The target is a cupin from a Bacillota bacterium.

Target sequence: MKKFPEFIRNEKNRVPDAPEGMEGFVFDGADGSQVVLWENSSGGSVGLHSHDYWEYCYVLDGVYEGIVDGKPVTLGPGDECVIPPGVPHEGKHSANYRALDIFGGQRVKR

Starting minibinder: MERDLRNILELLRFAEEERERIRRNPESSERAFRALLRIYVDSLGGERARYYWGRVEREFRELVERVRRARR

This is the structural model for those sequences.
Amino acid sequence: MKKFPEFIRNEKNRVPDAPEGMEGFVFDGADGSQVVLWENSSGGSVGLHSHDYWEYCYVLDGVYEGIVDGKPVTLGPGDECVIPPGVPHEGKHSANYRALDIFGGQRVKR
Amino acid sequence: MERDLRNILELLRFAEEERERIRRNPESSERAFRALLRIYVDSLGGERARYYWGRVEREFRELVERVRRARR
């Protein structure tokens, strides 16, 4: 599986308590936004949830299959998905999954 | 500060390589990597963020234009 540059993979930026097979690296914007760079070696899922800020997802490798506002979405490399505040969503990712998740708020507490 | 600049340049190279590899939805790619670059630079803190962002944004725009021209 291709990896992000080493300076991104700094332990200080590692998403805490990620499920086995999932690795994320988080950086905080000055406006309260966050980006998470995901390196998920094995397939997994994220249960139904929502948040009060935007989420923008962009897939680099693998496949994401989700349900956003009750509608199925499938994202491969180069695909994007925009999730407005308050919109319920859930999904699963393939093995060897890399993506950028950009949030308009603090998705990762640390 | 030299380390910060090196990392920023490496992130720009990463963005270029991924945009060239994937090729699908170039406008979506541009939005995603611009946001990544902006937030990474912000994470360096205060005046450093402001100092670097102008250069980073210009270099990213030049990268996007280079890729677009290569596709013509």

All structures and binding effects described here are computed predictions, not measurements.

## Design 1

The binder receives p.Phe14Trp, p.Arg24His and p.Ile39His. Its Phe14 rests on target Phe4 and Pro5, its Arg24 forms a salt bridge with target Asp79, and its Ile39 covers target Phe27, Asp28, Gly29 and Val35.

Predicted binding stays about level, so the starting design remains the baseline. Trp14 keeps the same partners, His24 hydrogen-bonds to target Asp79, and His39 trades target Asp28 for Gln34 and a hydrogen bond to Ser33. Each replacement seems to do roughly the old job.

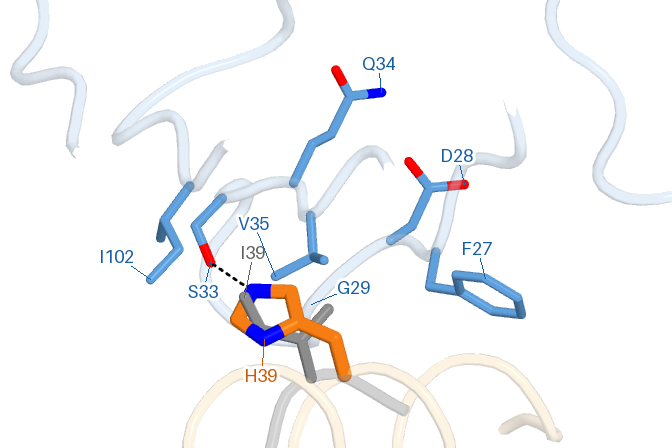
p.Ile39His beside target Phe27, Ser33 and Val35, with the old side chain gray, the new one orange and target residues blue. Each close-up shows one of several predicted models, with close polar atoms joined by dashes; the description keeps to bonds found in a majority of the models.

## Design 2

Next come p.Glu10Asp, p.Asn25Pro and p.Phe33Arg. In the binder, Glu10 touches target Pro5 and Phe7, Asn25 hydrogen-bonds to target Gly78 and Asp79, and Phe33 lies against target Leu60 and Leu100.

The set is predicted to be highly detrimental to binding. The binder cannot be placed reliably. Plausibly, arginine suits the leucine patch poorly and proline removes the loop's hydrogen bonds, but the effects cannot be separated.

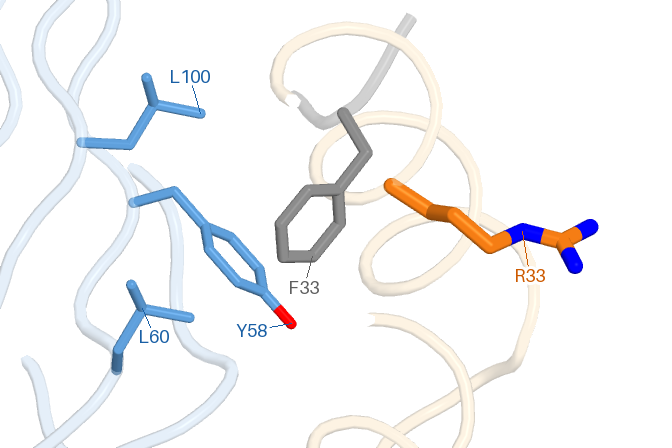
p.Phe33Arg with target Tyr58, Leu60 and Leu100.

## Design 3

This design combines p.Asn25Phe, p.Ser28Arg and p.Ile39Thr. Binder Ser28, opening helix 2, contacts target Tyr58 and hydrogen-bonds to target Glu80 and, through its own backbone, Tyr56. Asn25 and Ile39 meet the target around Asp79 and Phe27, respectively.

The modelled interaction is strongly disfavoured. Phe25 only grazes target Gly78, and Thr39 retains just target Phe27 and Val35. Arg28 gains a salt bridge to target Asp79, which apparently cannot repay the lost hydrogen bonds and packing.

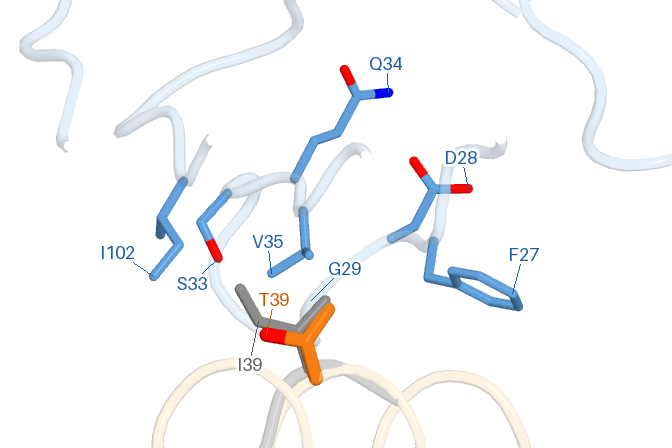
p.Ile39Thr with target Phe27, Asp28, Gly29 and Val35.

## Design 4

Here p.Leu11Phe changes a helix 1 contact with target Phe7, and p.Ser28Ala changes the serine bonded to target Glu80.

Predicted binding goes down. Phe11 still meets target Phe7, while Ala28 keeps its packing and backbone bond but lacks the hydroxyl for target Glu80. Nearby helix 2 contacts with target Tyr58, Leu100 and Ile102 disappear, suggesting that one or both mutations unsettle that helix.

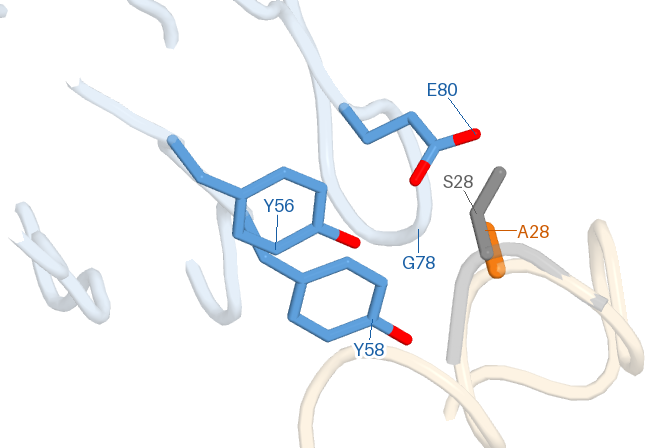
p.Ser28Ala with target Tyr56, Tyr58 and Glu80.

## Design 5

The lone mutation p.Ala35Val enlarges a helix 2 residue facing target Ile102.

In this binder it is predicted to be very detrimental to binding. The new valine contacts target Val35 and Leu100 instead, and the binder shifts, losing contacts that include the backbone bond to target Tyr56. The cost probably reflects this repositioning, though the contacts do not explain why valine provokes it.

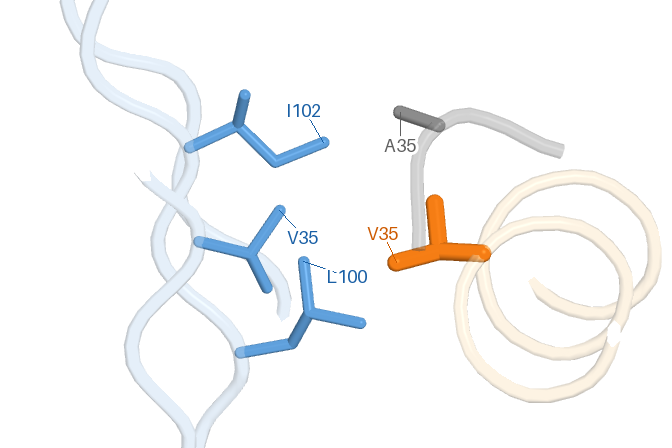
Binder p.Ala35Val with target Val35, Leu100 and Ile102.

## Design 6

With p.Ser43Pro, the change falls late in helix 2, where serine touches target Phe27.

Interaction is expected to be heavily disfavoured, and no dependable bound arrangement emerges. Proline lacks the amide hydrogen that a helix uses for bonding, so it likely distorts this segment.

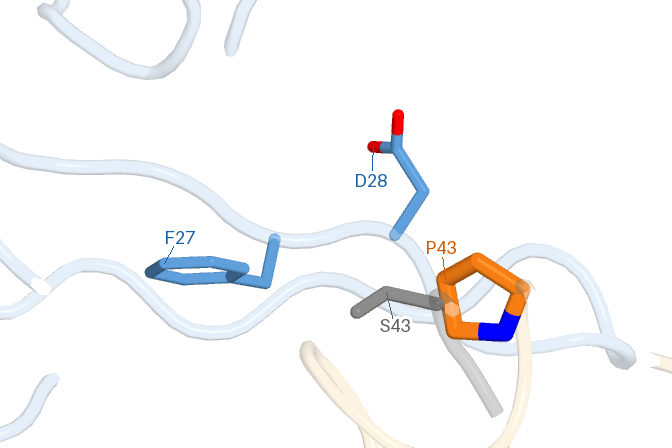
p.Ser43Pro laid onto the earlier design's pose, beside target Phe27 and Asp28.

## Design 7

The mutations are p.Asn7Ile, p.Arg21Tyr and p.Phe33Gly. In the binder, Asn7 touches target Phe7, Arg21 pairs with target Asp61 and bonds to the Leu60 backbone, and Phe33 covers target Leu60 and Leu100.

Computed binding drops sharply, leaving the binder's position uncertain. Glycine is a reasonable suspect, since it removes the ring and loosens helices, but the other mutations may contribute.

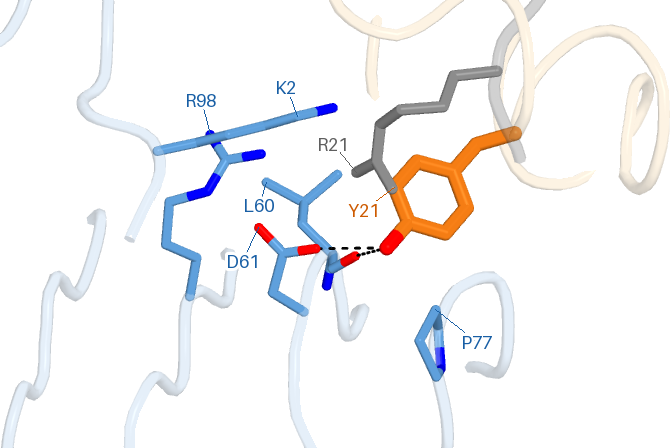
p.Arg21Tyr with target Lys2, Leu60, Asp61 and Arg98.

## Design 8

This design pairs p.Ile22Arg with p.Ser28His. Ile22, in the binder's loop, nestles against target Leu60 and Pro77, while Ser28 sits against target Tyr58 and Glu80.

The pair is predicted to be severely detrimental to binding. There is no trustworthy complex to inspect, but a charge on a hydrophobic patch and crowding at binder position 28 are both plausible causes.

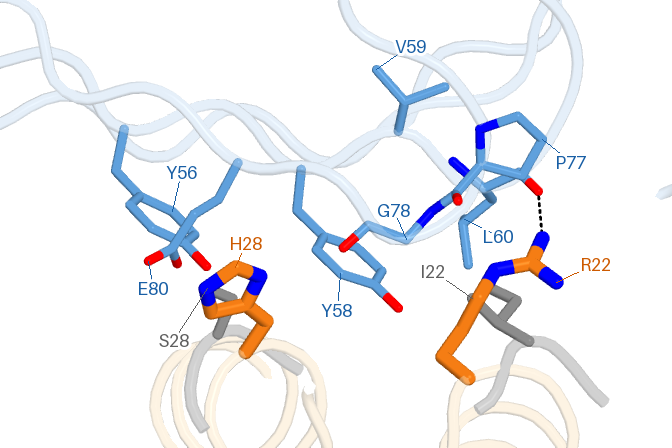
p.Ile22Arg and p.Ser28His with target Tyr58, Leu60, Pro77 and Glu80.

## Design 9

Near the start of helix 2, p.Ser29Gly removes a side chain that leans on target Tyr58.

The modelled interaction is favoured, and this becomes the baseline. Binder Gly29 hardly reaches the tyrosine, so new contacts do not explain the gain. Perhaps the helix seats more comfortably without the serine.

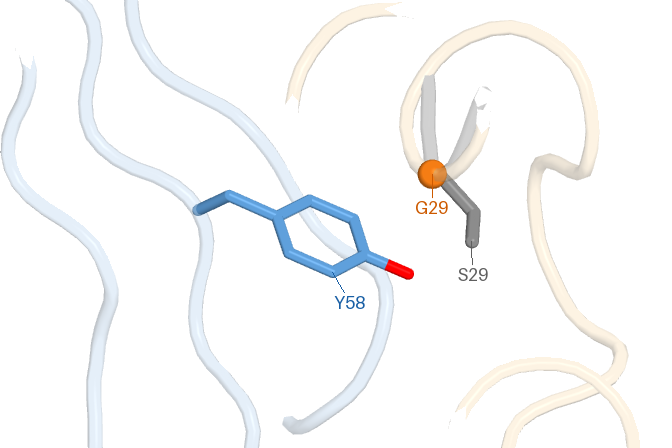
p.Ser29Gly beside target Tyr58.

## Design 10

Onto that baseline go p.Leu5Glu, p.Ser28Ala and p.Asp42Glu. Binder Leu5 has no lasting target contact, and Ser28 bonds to target Tyr56 and Glu80. Binder Asp42 touches target Gly29 and Ala30, bonding to the latter's backbone near the like-charged target Asp31.

Predicted binding goes up, and all three are carried forward. Glu5 stays off the interface, Glu42 reproduces the aspartate's contacts, and Ala28 keeps its packing without the hydrogen bonds. These contacts offer no clear explanation. Since p.Ser28Ala also appears in design 4, its own effect is unresolved.

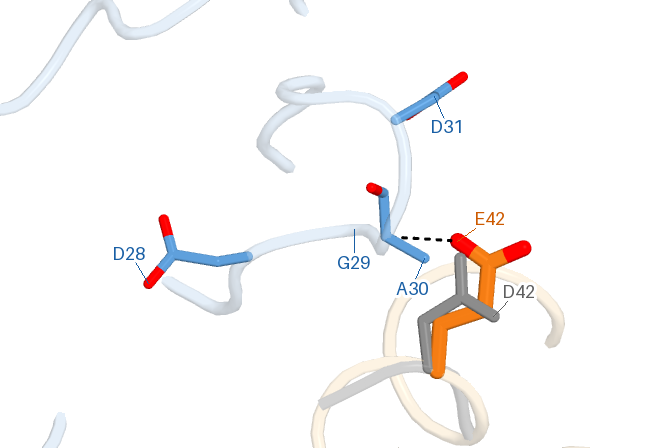
p.Asp42Glu with target Gly29, Ala30 and Asp31.

## Design 11

The mutation p.Ala35Ile revisits the alanine facing target Ile102.

It is predicted to be roughly neutral for binding and is not kept. Ile35 holds the same contact, while binder Ala32 regains target Tyr56 and binder Ile39 loses target Asp28 and Gly29. Isoleucine is branched like valine and larger, so bulk alone cannot explain design 5, although the baseline has also changed.

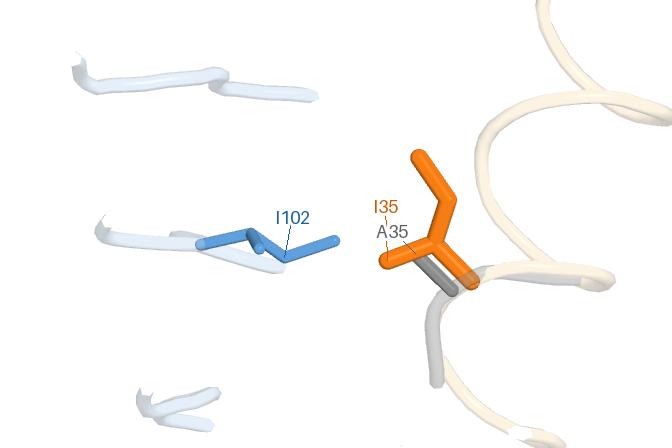
p.Ala35Ile beside target Ile102.

## Design 12

In helix 3, p.Tyr51Arg and p.Trp53Arg replace aromatics that make no persistent contact with the target.

Interaction is predicted to be favoured, and both join the baseline. Neither arginine engages the target, but binder Ala28 recovers its backbone bond to target Tyr56, and binder Ala32 touches that tyrosine again. The benefit is presumably indirect, through the binder's fold or overall charge.

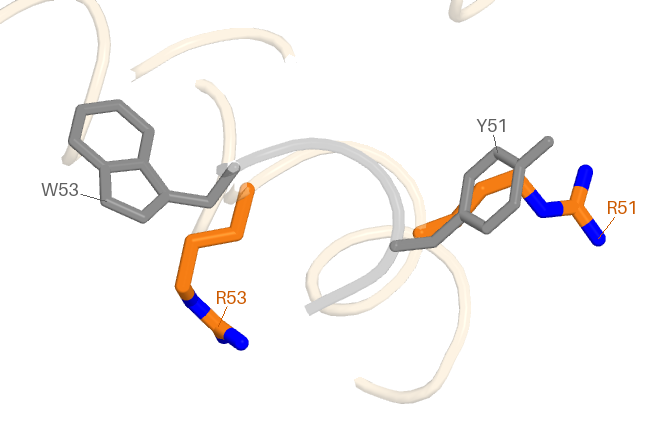
p.Tyr51Arg and p.Trp53Arg, with no target residue near enough to draw.

## Design 13

In helix 1, p.Asn7Asp puts a charge on a residue touching target Phe7.

Computed binding stays essentially put, as does the baseline. Asp7 makes the same contact, which probably depends more on shape than on charge.

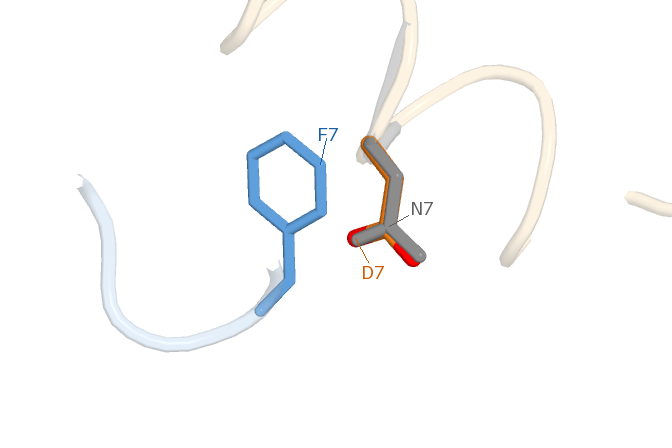
Binder p.Asn7Asp beside target Phe7.

## Design 14

Helix 2 takes p.Gly29Met, p.Ala32Tyr and p.Phe33Ile. Its Gly29 skims target Tyr58, Ala32 fits against target Tyr56 and Tyr58, and Phe33 spans target Leu60 and Leu100.

The combination is predicted to be very detrimental to binding. Met29 reaches target Tyr58 and Tyr32 spreads across the target's strands, bonding to Glu80, but Ile33 only brushes target Leu100. The binder also loses loop interactions with target Pro77 and Asp79 and its backbone bond to Tyr56. The added bulk may prop the surfaces apart while the leucine patch goes uncovered.

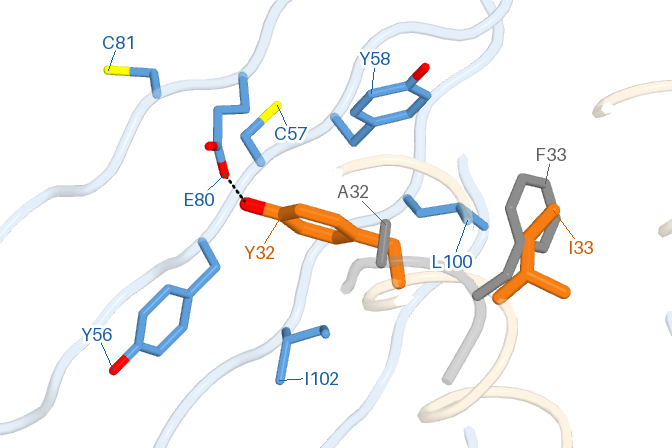
p.Ala32Tyr and p.Phe33Ile with target Tyr56, Tyr58, Glu80 and Leu100.

## Design 15

The mutation p.Val56Ala trims a helix 3 residue with no regular target partner.

The modelled interaction is largely unaffected, and the baseline stands. Alanine also stays clear of the target, and the fold seems to tolerate it.

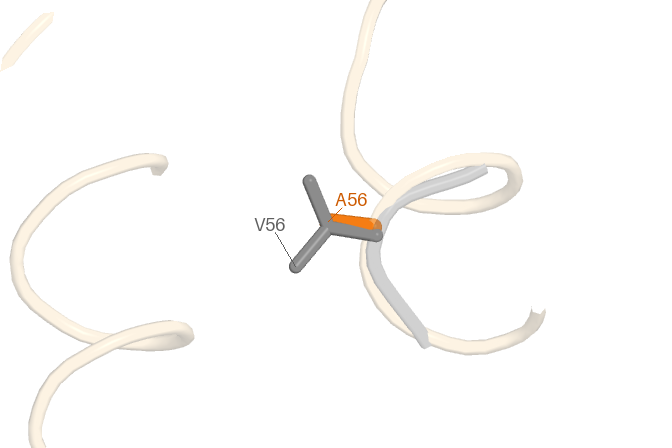
p.Val56Ala, with no target residue close enough to show.

## Design 16

Here p.Arg21Glu accompanies p.Glu42Gln. Binder Arg21 engages target Asp61 and the Leu60 backbone but lies near the target's positive Lys2 and Arg98. Binder Glu42 bonds to target Ala30 beside the negative Asp31.

Predicted binding changes little, and neither is kept. Glu21 swaps the old interactions for a salt bridge to target Lys2, and Gln42 keeps its hydrogen bond without the repulsion. Binder Ile39 loses target Asp28 and Gly29, so gains and losses may cancel.

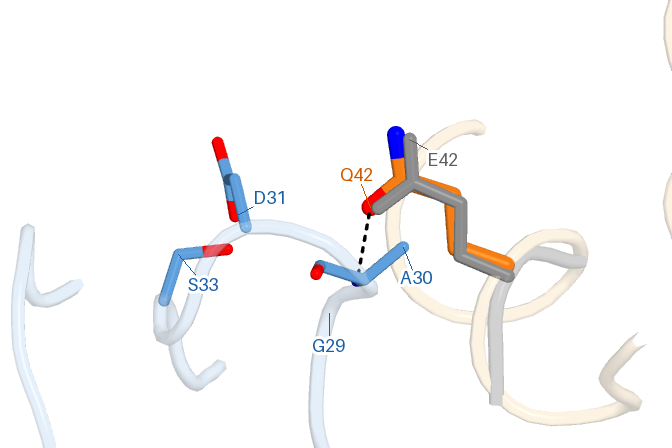
p.Glu42Gln with target Gly29, Ala30 and Asp31.

## Design 17

This design carries p.Leu36Ala and p.Arg71Leu. Binder Leu36 sits among target Val35, Leu37 and Leu100, whereas Arg71, in helix 3, has no stable target contact.

The pair is predicted to be detrimental to binding and is dropped. Ala36 makes only glancing contact with target Val35, Leu100 and Ile102, and binder Leu71 remains off the interface. Lost hydrophobic packing at position 36 is the likelier cause.

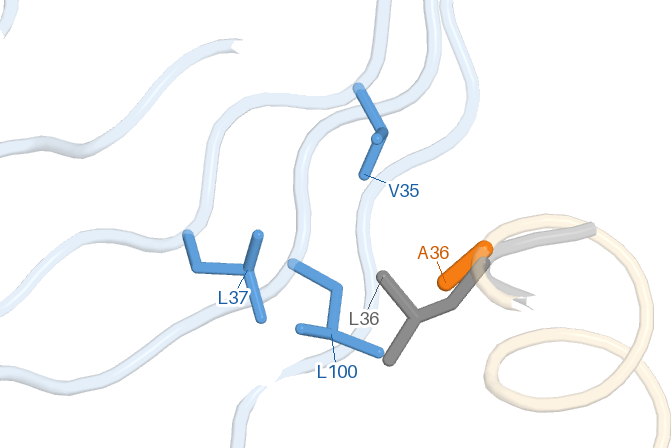
p.Leu36Ala with target Val35, Leu37 and Leu100.

## The resulting binder

Design 12 is the best overall, with predicted binding far better than the start. It carries p.Leu5Glu, p.Ser28Ala, p.Ser29Gly, p.Asp42Glu, p.Tyr51Arg and p.Trp53Arg.

Final sequence: MERDERNILELLRFAEEERERIRRNPEAGERAFRALLRIYVESLGGERARRYRGRVEREFRELVERVRRARR

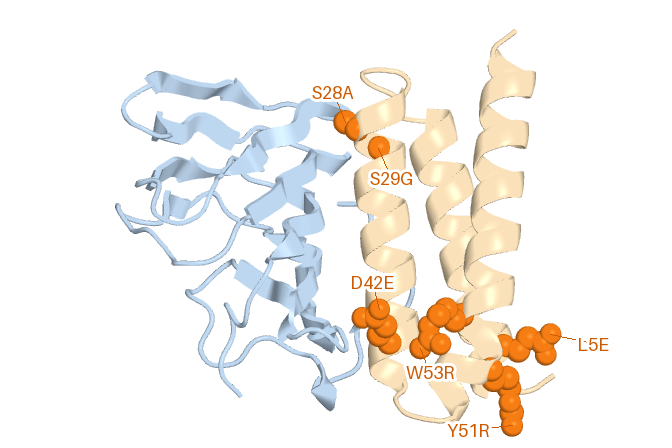
The final complex, with the target pale blue, the binder pale orange and side chains that differ from the start as orange spheres.

## What this target wants

The predictions favour a hydrophobic helix 2 face laid across the target's strands: Phe33 on target Leu60 and Leu100, Leu36 on target Val35, Leu37 and Leu100, and Ile39 and Tyr40 around target Phe27. Helix 1 adds Leu11 and Phe14 over target Phe4, Pro5 and Phe7, and the loop sets Ile22 against target Leu60 and Pro77. Polar partners surround this core, with binder Glu18 meeting target Lys2 and Arg98, binder Arg24 and Asn25 meeting target Asp79, and binder Arg31 and Arg38 meeting target Glu80 and Asp31, respectively.

Beside target Tyr56 and Tyr58, the models prefer small residues at binder positions 28, 29 and 32, with Gly29 the only gain traced to a single mutation. Binder positions 7, 14, 24 and 42 appear more permissive, and changes away from the interface, such as the paired helix 3 arginines, can improve predicted binding.

The predictions argue directly against proline at binder position 43 and valine at 35, although isoleucine there is tolerated. On the weaker evidence of combined mutations, they also discourage bulk at 28 or 32, shortening Leu36, and replacing Ile22, Asn25 or Phe33.